Researcher: The target is the putative type II restriction enzyme MjaVIP from Methanocaldococcus jannaschii: MLHFGGFIMEINHISKILEKEREEYIRNKVEEYLKQGFSKDDAVNKANQSWRTYIGHRIQDVIYNLLKKFLKDSGLKVTTDKALNNRNLPEELDKVKRLIAINYGEYLFLPDADVIVYKVENNDIKIIAIISVKNSFRERRFETTYWKLKLKESPVTSHIKVFLATPDKDNEISYKCPNGKPKKMRIILEYELDGIYFLKEDFEETEKAKHFGKIVEDIIEISKKL

The starting design is a 93-residue minibinder: GKKVFDDTDQRDLVELLRAHLKKHQPKVLKKYQELEKELDNAEDDKVLKVHRKILAHYLEHGKELHDGIAAVLKEEYANQKGGDRRRRKRRRR

The predicted pose of the binder on its target:
Amino acid sequence: MLHFGGFIMEINHISKILEKEREEYIRNKVEEYLKQGFSKDDAVNKANQSWRTYIGHRIQDVIYNLLKKFLKDSGLKVTTDKALNNRNLPEELDKVKRLIAINYGEYLFLPDADVIVYKVENNDIKIIAIISVKNSFRERRFETTYWKLKLKESPVTSHIKVFLATPDKDNEISYKCPNGKPKKMRIILEYELDGIYFLKEDFEETEKAKHFGKIVEDIIEISKKL
Amino acid sequence: GKKVFDDTDQRDLVELLRAHLKKHQPKVLKKYQELEKELDNAEDDKVLKVHRKILAHYLEHGKELHDGIAAVLKEEYANQKGGDRRRRKRRRR
């Protein structure tokens, strides 16, 4: 039996490790850039930019590993868009790739589906959920809307739950109506997605907008209905 | 095998699609831009109503959008045949 308290404890543990890593990472990167001849101000700016890229990849890897660990006993498998982009793809993963890729005749487009949860039944792949890990929500509305519509058009993909996992450190979507004005992106994303899972405590909680600690329970519950 | 494009090209693809639609399906693009402007100006209780109009527009013109994306990807593949492409410089996060 999967224990959800262990999942939450691991999220909190990893968060503390990452906070401690930030200071050391930035210090090391500043030193590296100074050795390359950058000014102190430029080195600091570059180190902060480097950290944002690093932490984004770390968060994706953390989410992948946690879901893989805590979904295993429920018969659920987890893969990533990076794994699906490999040239020597096993048949099982090739089937997953073909299910999530959008077909444009001679070309395939992999949407921004960082983590994919699926199961195998009688040689069939059934995708349960796609999780995007995002730090910014500017300019992506047309593309996200279109990709979601493509999934809903096919009977083999219309059941797939589309989730967003985000630290949302800049509070771009944490609230629907901050200061009395609508945060249109939060409103639209909550309508479009099946769930938004925040990697922080301070956000407007709704039926669809939850702490990331709930995602394993939700995925398992969805998989039982399929 | 088919040529695979991923999310590292995503911003450029949207810009190229808009340029393609401006040239070949200008009414489709113009209506979308009008609806985006309507959404930007919408009051709280109208945001989802306007967004649903945008969804209806996509559904009504799904073939034009699909064909436009296919055309853009065809051009991007031809541009990549000359060798490895470096990852493009990102301007958004």
């Amino acid at each position: 039996m999967l224990h959800f308290g262990g999942f939450i404890m691991e999220i909190n543990h990893i968060s503390k490790i990452l906070e401690k890593e930030r200071e050391e990472y930035i210090r090391n990167k500043v030193e590296e850039y100074l050795k390359q001849g950058f000014s102190k101000d430029d080195a600091v700016n570059k180190a902060n930019q480097s950290w944002r890229t690093y932490i984004g990849h770390r968060i994706q890897d953390v989410i992948y590993n946690l879901l893989k660990k805590f979904l295993k006993d429920s018969g659920l498998k987890v893969t990533t868009d990076k794994a699906l982009n490999n040239r020597n793809l096993p048949e099982e993963l090739d089937k997953v790739k073909r299910l999530i890729a959008i077909n444009y005749g001679e070309y395939l487009f992999l949407p921004d589906a960082d983590v994919i949860v699926y199961k195998v039944e009688n040689n069939d792949i059934k995708i349960i959920a796609i999780i995007s890990v995002k730090n910014s929500f500017r300019e992506r509305r047309f593309e996200t809307t279109y990709w979601k519509l493509k999934l809903k058009e096919s009977p083999v993909t219309s059941h797939i739950k589309v989730f967003l996992a985000t630290p949302d450190k800049d509070n771009e979507i944490s609230y629907k109506c901050p200061n009395g004005k609508p945060k249109k992106m939060r409103i639209i994303l909550e309508y479009e997605l099946d769930g938004i899972y925040f990697l922080k405590e301070d956000f407007e909680e709704t039926e669809k907008a939850k702490h990331f600690g709930k995602i394993v329970e939700d995925i398992i519950e969805i998989s039982k209905k399929l | 095998g088919k040529k695979v494009f991923d999310d590292t090209d995503q911003r450029d693809l949207v810009e190229l699609l808009r340029a393609h639609l401006k040239k070949h399906q200008p009414k489709v693009l113009k209506k979308y831009q009008e609806l985006e402007k309507e959404l930007d100006n919408a009051e709280d209780d109208k945001v989802l109503k306007v967004h649903r109009k945008i969804l209806a527009h996509y559904l009504e013109h799904g073939k034009e959008l699909h064909d436009g994306i296919a055309a853009v990807l065809k051009e991007e593949y031809a541009n990549q045949k000359g060798g490895d492409r470096r990852r493009r410089k990102r301007r958004r996060r």

Where does it sit?

Modeller: Its opening loop pairs backbone to backbone with the target strand around Leu108. Its helices cover a largely aromatic target surface, including Tyr104, Tyr107, Phe109, Phe142, Tyr146 and Tyr191. All structures and binding effects here are predicted, not measured.

Researcher: What do Val14→Lys, Gly62→Lys and Ala70→Trp do to the starting binder?

Modeller: Predicted affinity falls. Val14 originally rests against target Glu143 and Ala70 against target Tyr104, while Gly62 grazes target Tyr146. Larger side chains may crowd the interface, but the variant cannot be placed reliably enough to tell.

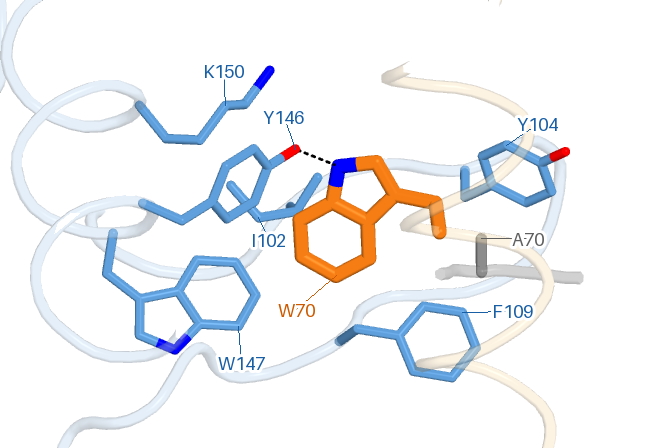
Ala70→Trp near target Tyr104 and Tyr146, with the old binder overlaid on the new pose, the old side chain gray, the new orange and target residues blue. Dashes in these pictures mark polar contacts in a single prediction; the text counts only contacts that most of the models share.

Researcher: And Val4→Lys, Leu48→Ile and Tyr58→Leu?

Modeller: Predicted affinity holds level, so the start stays. In a shifted pose, Lys4 trades valine's packing for a hydrogen bond to the backbone of target Asn85, near the like charge of target Lys97. Ile48 keeps the same partners, while Leu58 retains only target Leu149. Gains and losses may cancel.

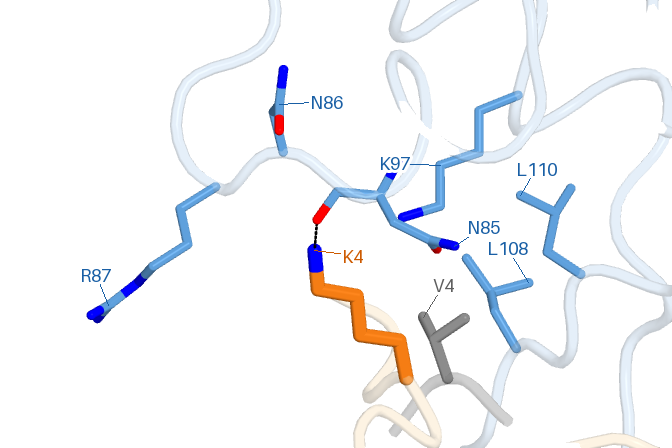
Val4→Lys beside target Asn85, Lys97 and Leu108.

Researcher: What about Phe5→Glu, Val14→Asn and Tyr32→Phe?

Modeller: Predicted affinity is about the same, and none is kept. The pose shifts: position 5 leaves the target strand for target Thr53, Asn14 only brushes target Glu143, and position 32 loses target Phe142. Binder Asp9 gains a salt bridge to target Arg140, but the contacts don't readily explain the tie.

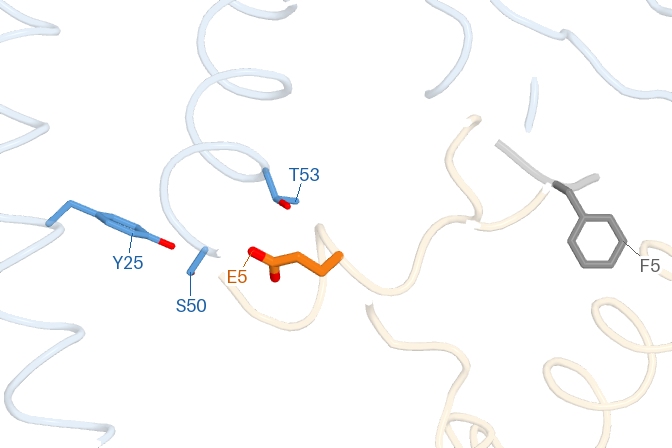
Phe5→Glu near target Tyr25, Ser50 and Thr53, with the old binder overlaid on the new pose.

Researcher: How does Val4→Lys fare with Tyr77→Phe?

Modeller: Predicted affinity rises sharply, making this the best design so far. Where Val4 nestled against target Lys97, Leu108 and Leu110, Lys4 pairs its backbone with target Glu106 and Leu108. Phe77 keeps tyrosine's contact with target Tyr107. The realigned strand pairing may explain the gain, but Lys4 brought none in its earlier combination, so neither mutation gets sole credit.

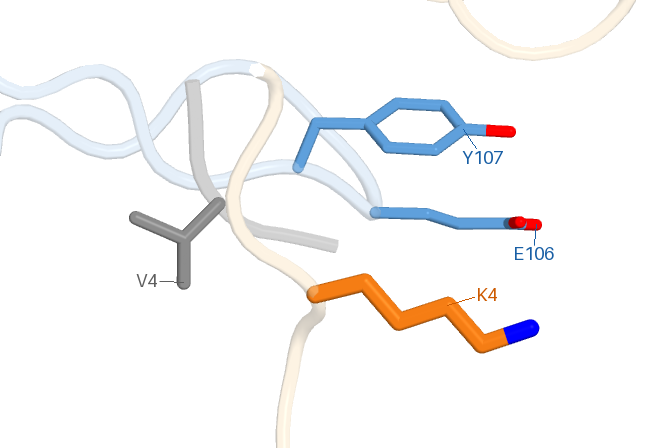
Val4→Lys beside target Glu106 and Tyr107, with the old binder overlaid on the new pose.

Researcher: On that design, what of Lys3→Pro, Arg52→Lys and Ala78→Gly?

Modeller: They leave predicted affinity essentially unchanged and are dropped. Pro3 loses lysine's hydrogen bonds to target Asn103 and Gly105 but still touches target Leu108, suggesting those bonds are dispensable. Position 52 stays on target Tyr191, and position 78 has no lasting contact either way.

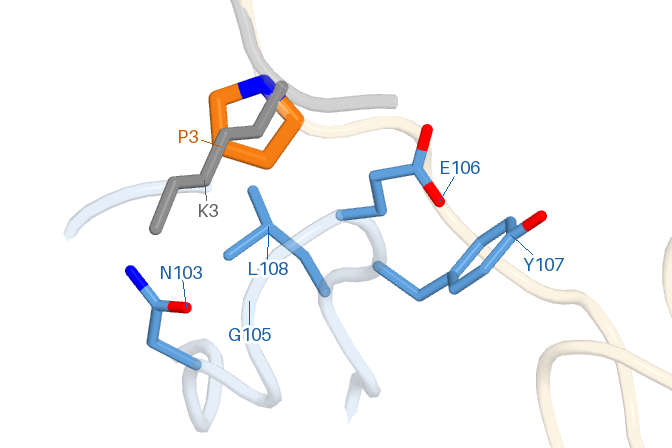
Lys3→Pro beside target Asn103, Gly105 and Leu108.

Researcher: And Lys3→Pro with Gln10→Asn and Tyr58→Leu?

Modeller: Predicted affinity hardly moves, so nothing carries forward. Pro3 again sheds lysine's hydrogen bonds, while its backbone bonds to target Arg98. Asn10, like glutamine, bonds to target Asp112 and Trp147, so either amide seems to fit. Leu58 loses target Thr145 and Tyr146.

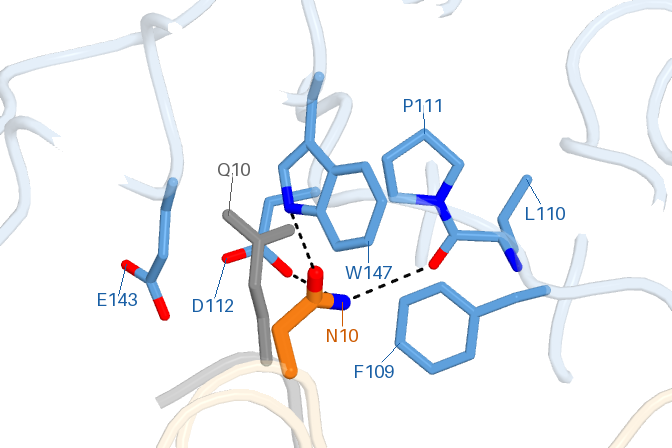
Gln10→Asn among target Phe109, Asp112 and Trp147.

Researcher: What comes of Asp6→Val, Tyr58→Leu and Leu65→Phe?

Modeller: Predicted affinity rises, and all three join the best design so far. Val6 keeps the backbone pairing with target Leu108 and adds packing against target Tyr107; valine generally suits strands. Phe65 reaches target Phe142 as well as Tyr146, while Leu58 keeps target Phe142 and Leu149. Since Leu58 appeared in two level trials, the added nonpolar contacts at 6 and 65 are likelier causes.

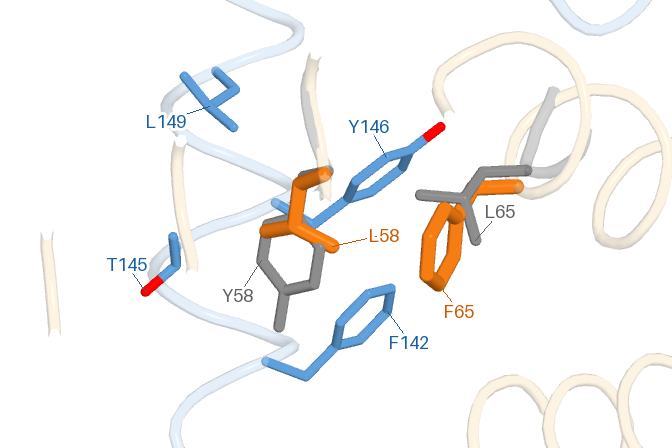
Tyr58→Leu and Leu65→Phe against target Phe142, Thr145, Tyr146 and Leu149.

Researcher: How about His66→Asn, Ile69→Phe and Leu73→Met?

Modeller: Predicted affinity probably falls, and they are set aside. Asn66 exchanges histidine's packing against target Tyr104 for a hydrogen bond to target Lys150. Phe69 adds target Phe142, and Met73 keeps leucine's aromatic partners. Farther off, binder Lys4 loses a salt bridge to target Glu106, but no single cause stands out.

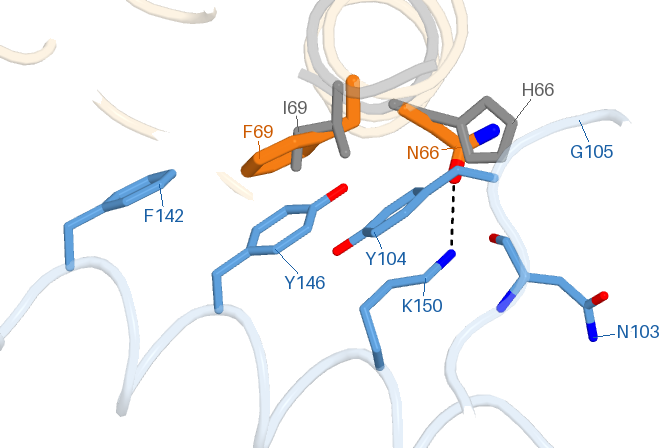
His66→Asn and Ile69→Phe near target Tyr104, Phe142, Tyr146 and Lys150.

Researcher: And Lys3→Gln with Ala42→Glu?

Modeller: There is no real change in predicted affinity, and neither is kept. Gln3 reproduces lysine's hydrogen bonds to target Asn103 and Gly105. Position 42 bonds to target Lys184 through its backbone, which may make its side chain unimportant.

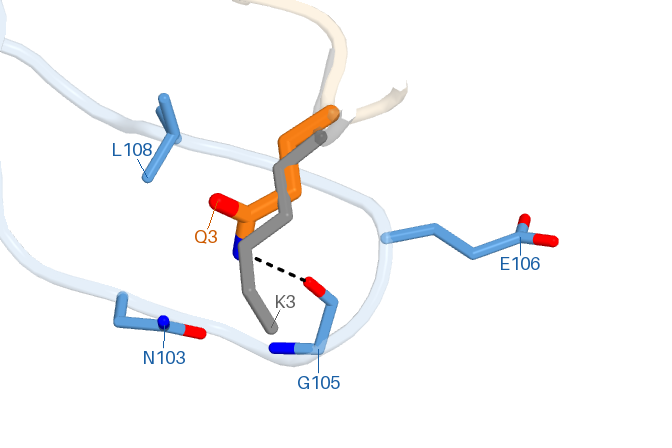
Lys3→Gln beside target Asn103, Gly105, Glu106 and Leu108.

Researcher: What do Tyr32→Val and Asp44→Trp do?

Modeller: Predicted affinity falls, so both are dropped. Asp44 only skims the target loop around Pro182, whereas Trp44 lies against target Lys181 and Pro182. Val32 still touches target Phe142, but may replace an aromatic ring poorly. This trial cannot separate the two effects.

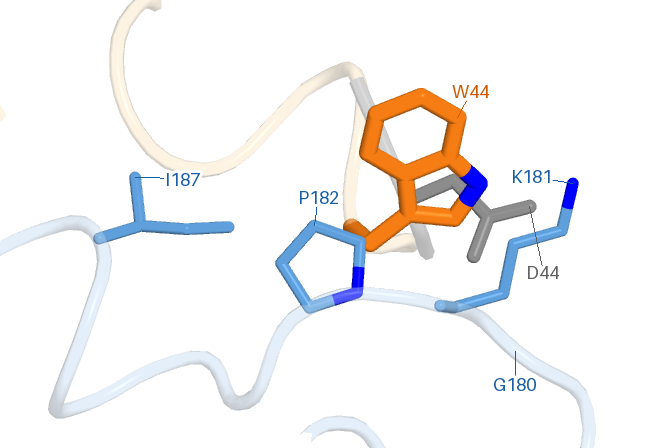
Asp44→Trp near target Gly180, Lys181 and Pro182.

Researcher: And Val14→His with Asp44→Phe?

Modeller: With this pair predicted affinity also falls, and the best design so far stands. His14 keeps valine's partners and adds a hydrogen bond to target Glu143. Phe44 spreads over target Cys177, Asn179, Lys181 and Lys184. That mostly polar patch may suit a hydrophobic ring poorly, despite the extra contact.

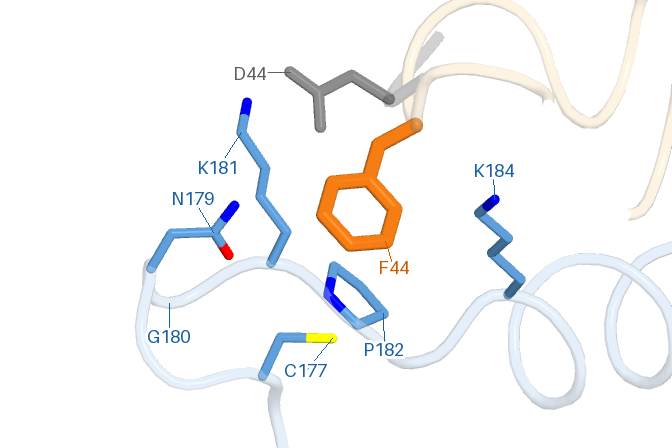
Asp44→Phe near target Cys177, Asn179, Lys181 and Lys184.

Researcher: What about Ile69→Met, Leu73→Phe and Arg93→Asn?

Modeller: Predicted affinity falls, and the set is discarded. Asn93 loses arginine's salt bridges to target Asp81 and Asp114, while Met69 and Phe73 keep their predecessors' aromatic partners. Either lost charge pairing or extra bulk at 73 could be responsible.

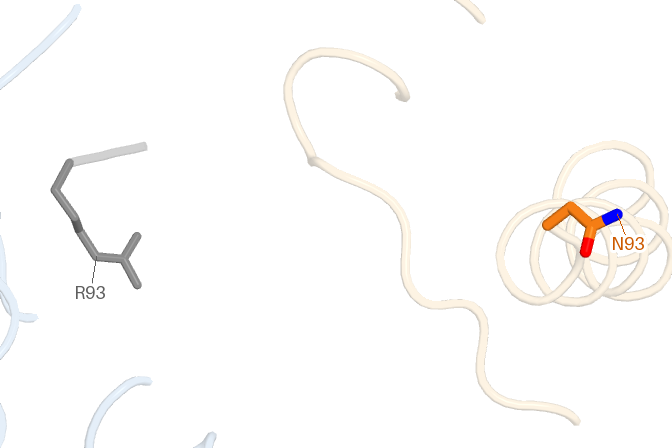
Arg93→Asn, with the old binder overlaid on the new pose and no target residue near enough to draw.

Researcher: How do Lys3→Ser, Asp44→Gln and Ile69→Met fare?

Modeller: Predicted affinity rises slightly, and all three are kept. Unlike aspartate, Gln44 hydrogen-bonds to the backbone of target Pro182 and leans on target Lys181 and Ile187, so a longer, neutral polar side chain seems to suit this loop. Met69 swaps target Tyr146 for Trp147, and Ser3 loses target Asn103 but keeps the bond to Gly105. No mutation's share is isolated.

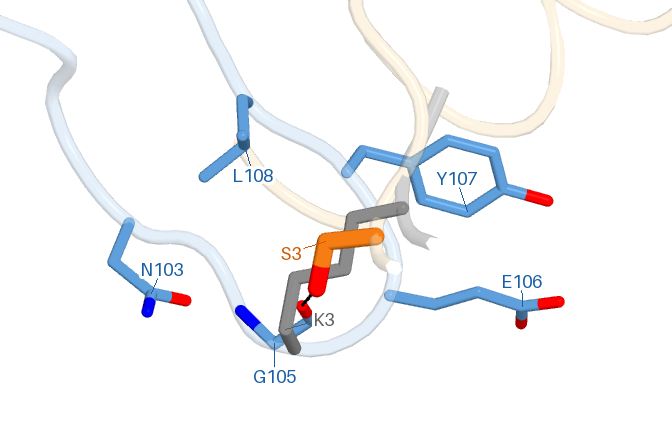
Lys3→Ser beside target Asn103, Gly105, Glu106 and Leu108.

Researcher: And Asp7→Glu with His66→Gln?

Modeller: Predicted affinity falls, so neither stays. Position 7 remains at the fringe, near target Asn85. Gln66 keeps histidine's partners and adds a bond to the backbone of target Asn103. Elsewhere, binder Ser3 and Gln10 lose their hydrogen bonds to target Gly105 and Trp147 respectively, which may outweigh that gain.

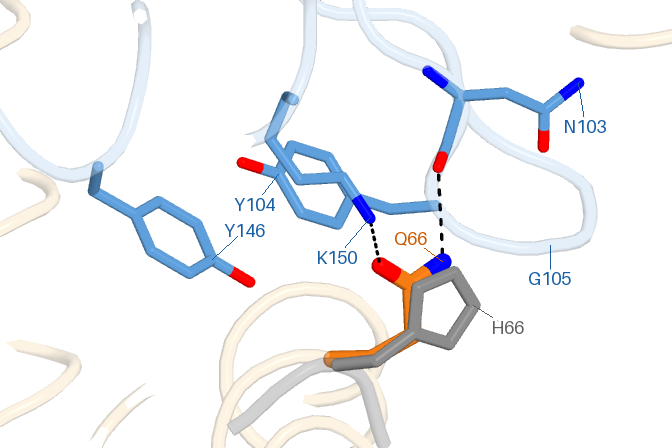
His66→Gln near target Asn103, Tyr104 and Lys150.

Researcher: Which design is best overall?

Modeller: The one carrying Lys3→Ser, Val4→Lys, Asp6→Val, Asp44→Gln, Tyr58→Leu, Leu65→Phe, Ile69→Met and Tyr77→Phe. Its interface is confidently modelled, and its predicted affinity is far above the start's: GKSKFVDTDQRDLVELLRAHLKKHQPKVLKKYQELEKELDNAEQDKVLKVHRKILAHLLEHGKEFHDGMAAVLKEEFANQKGGDRRRRKRRRR

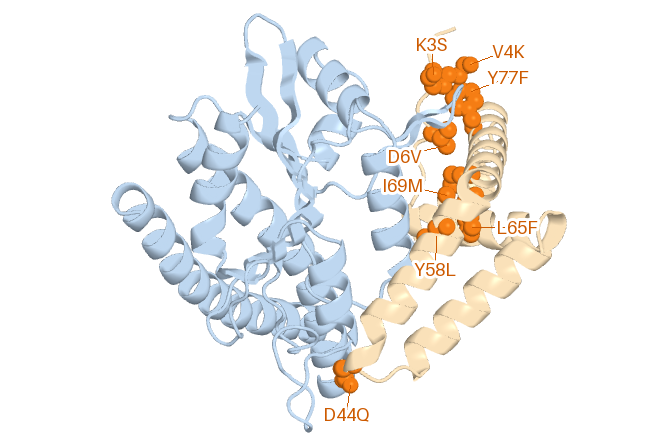
The final complex, with the target pale blue, the binder pale orange and side chains that differ from the start as orange spheres.

Researcher: What does this target want from a binder?

Modeller: The predictions favor backbone pairing from binder positions 4 and 6 to target Glu106 and Leu108, with freedom at position 3. They favor nonpolar side chains on the target's aromatic surface: binder Val6 and Phe77 on Tyr107, Phe65 on Phe142 and Tyr146, and Met69 and Leu73 on Tyr104. Polar anchors complete the interface, with an amide at binder position 10 for target Asp112 and Trp147, Gln44 for target Pro182, and His51 for target Glu192.

They disfavor combinations that put aromatics at binder position 44, enlarge 14, 62 and 70 together, or pair Phe73 with the loss of Arg93. Each preference is inferred from grouped mutations, and extra contacts alone do not ensure higher predicted affinity.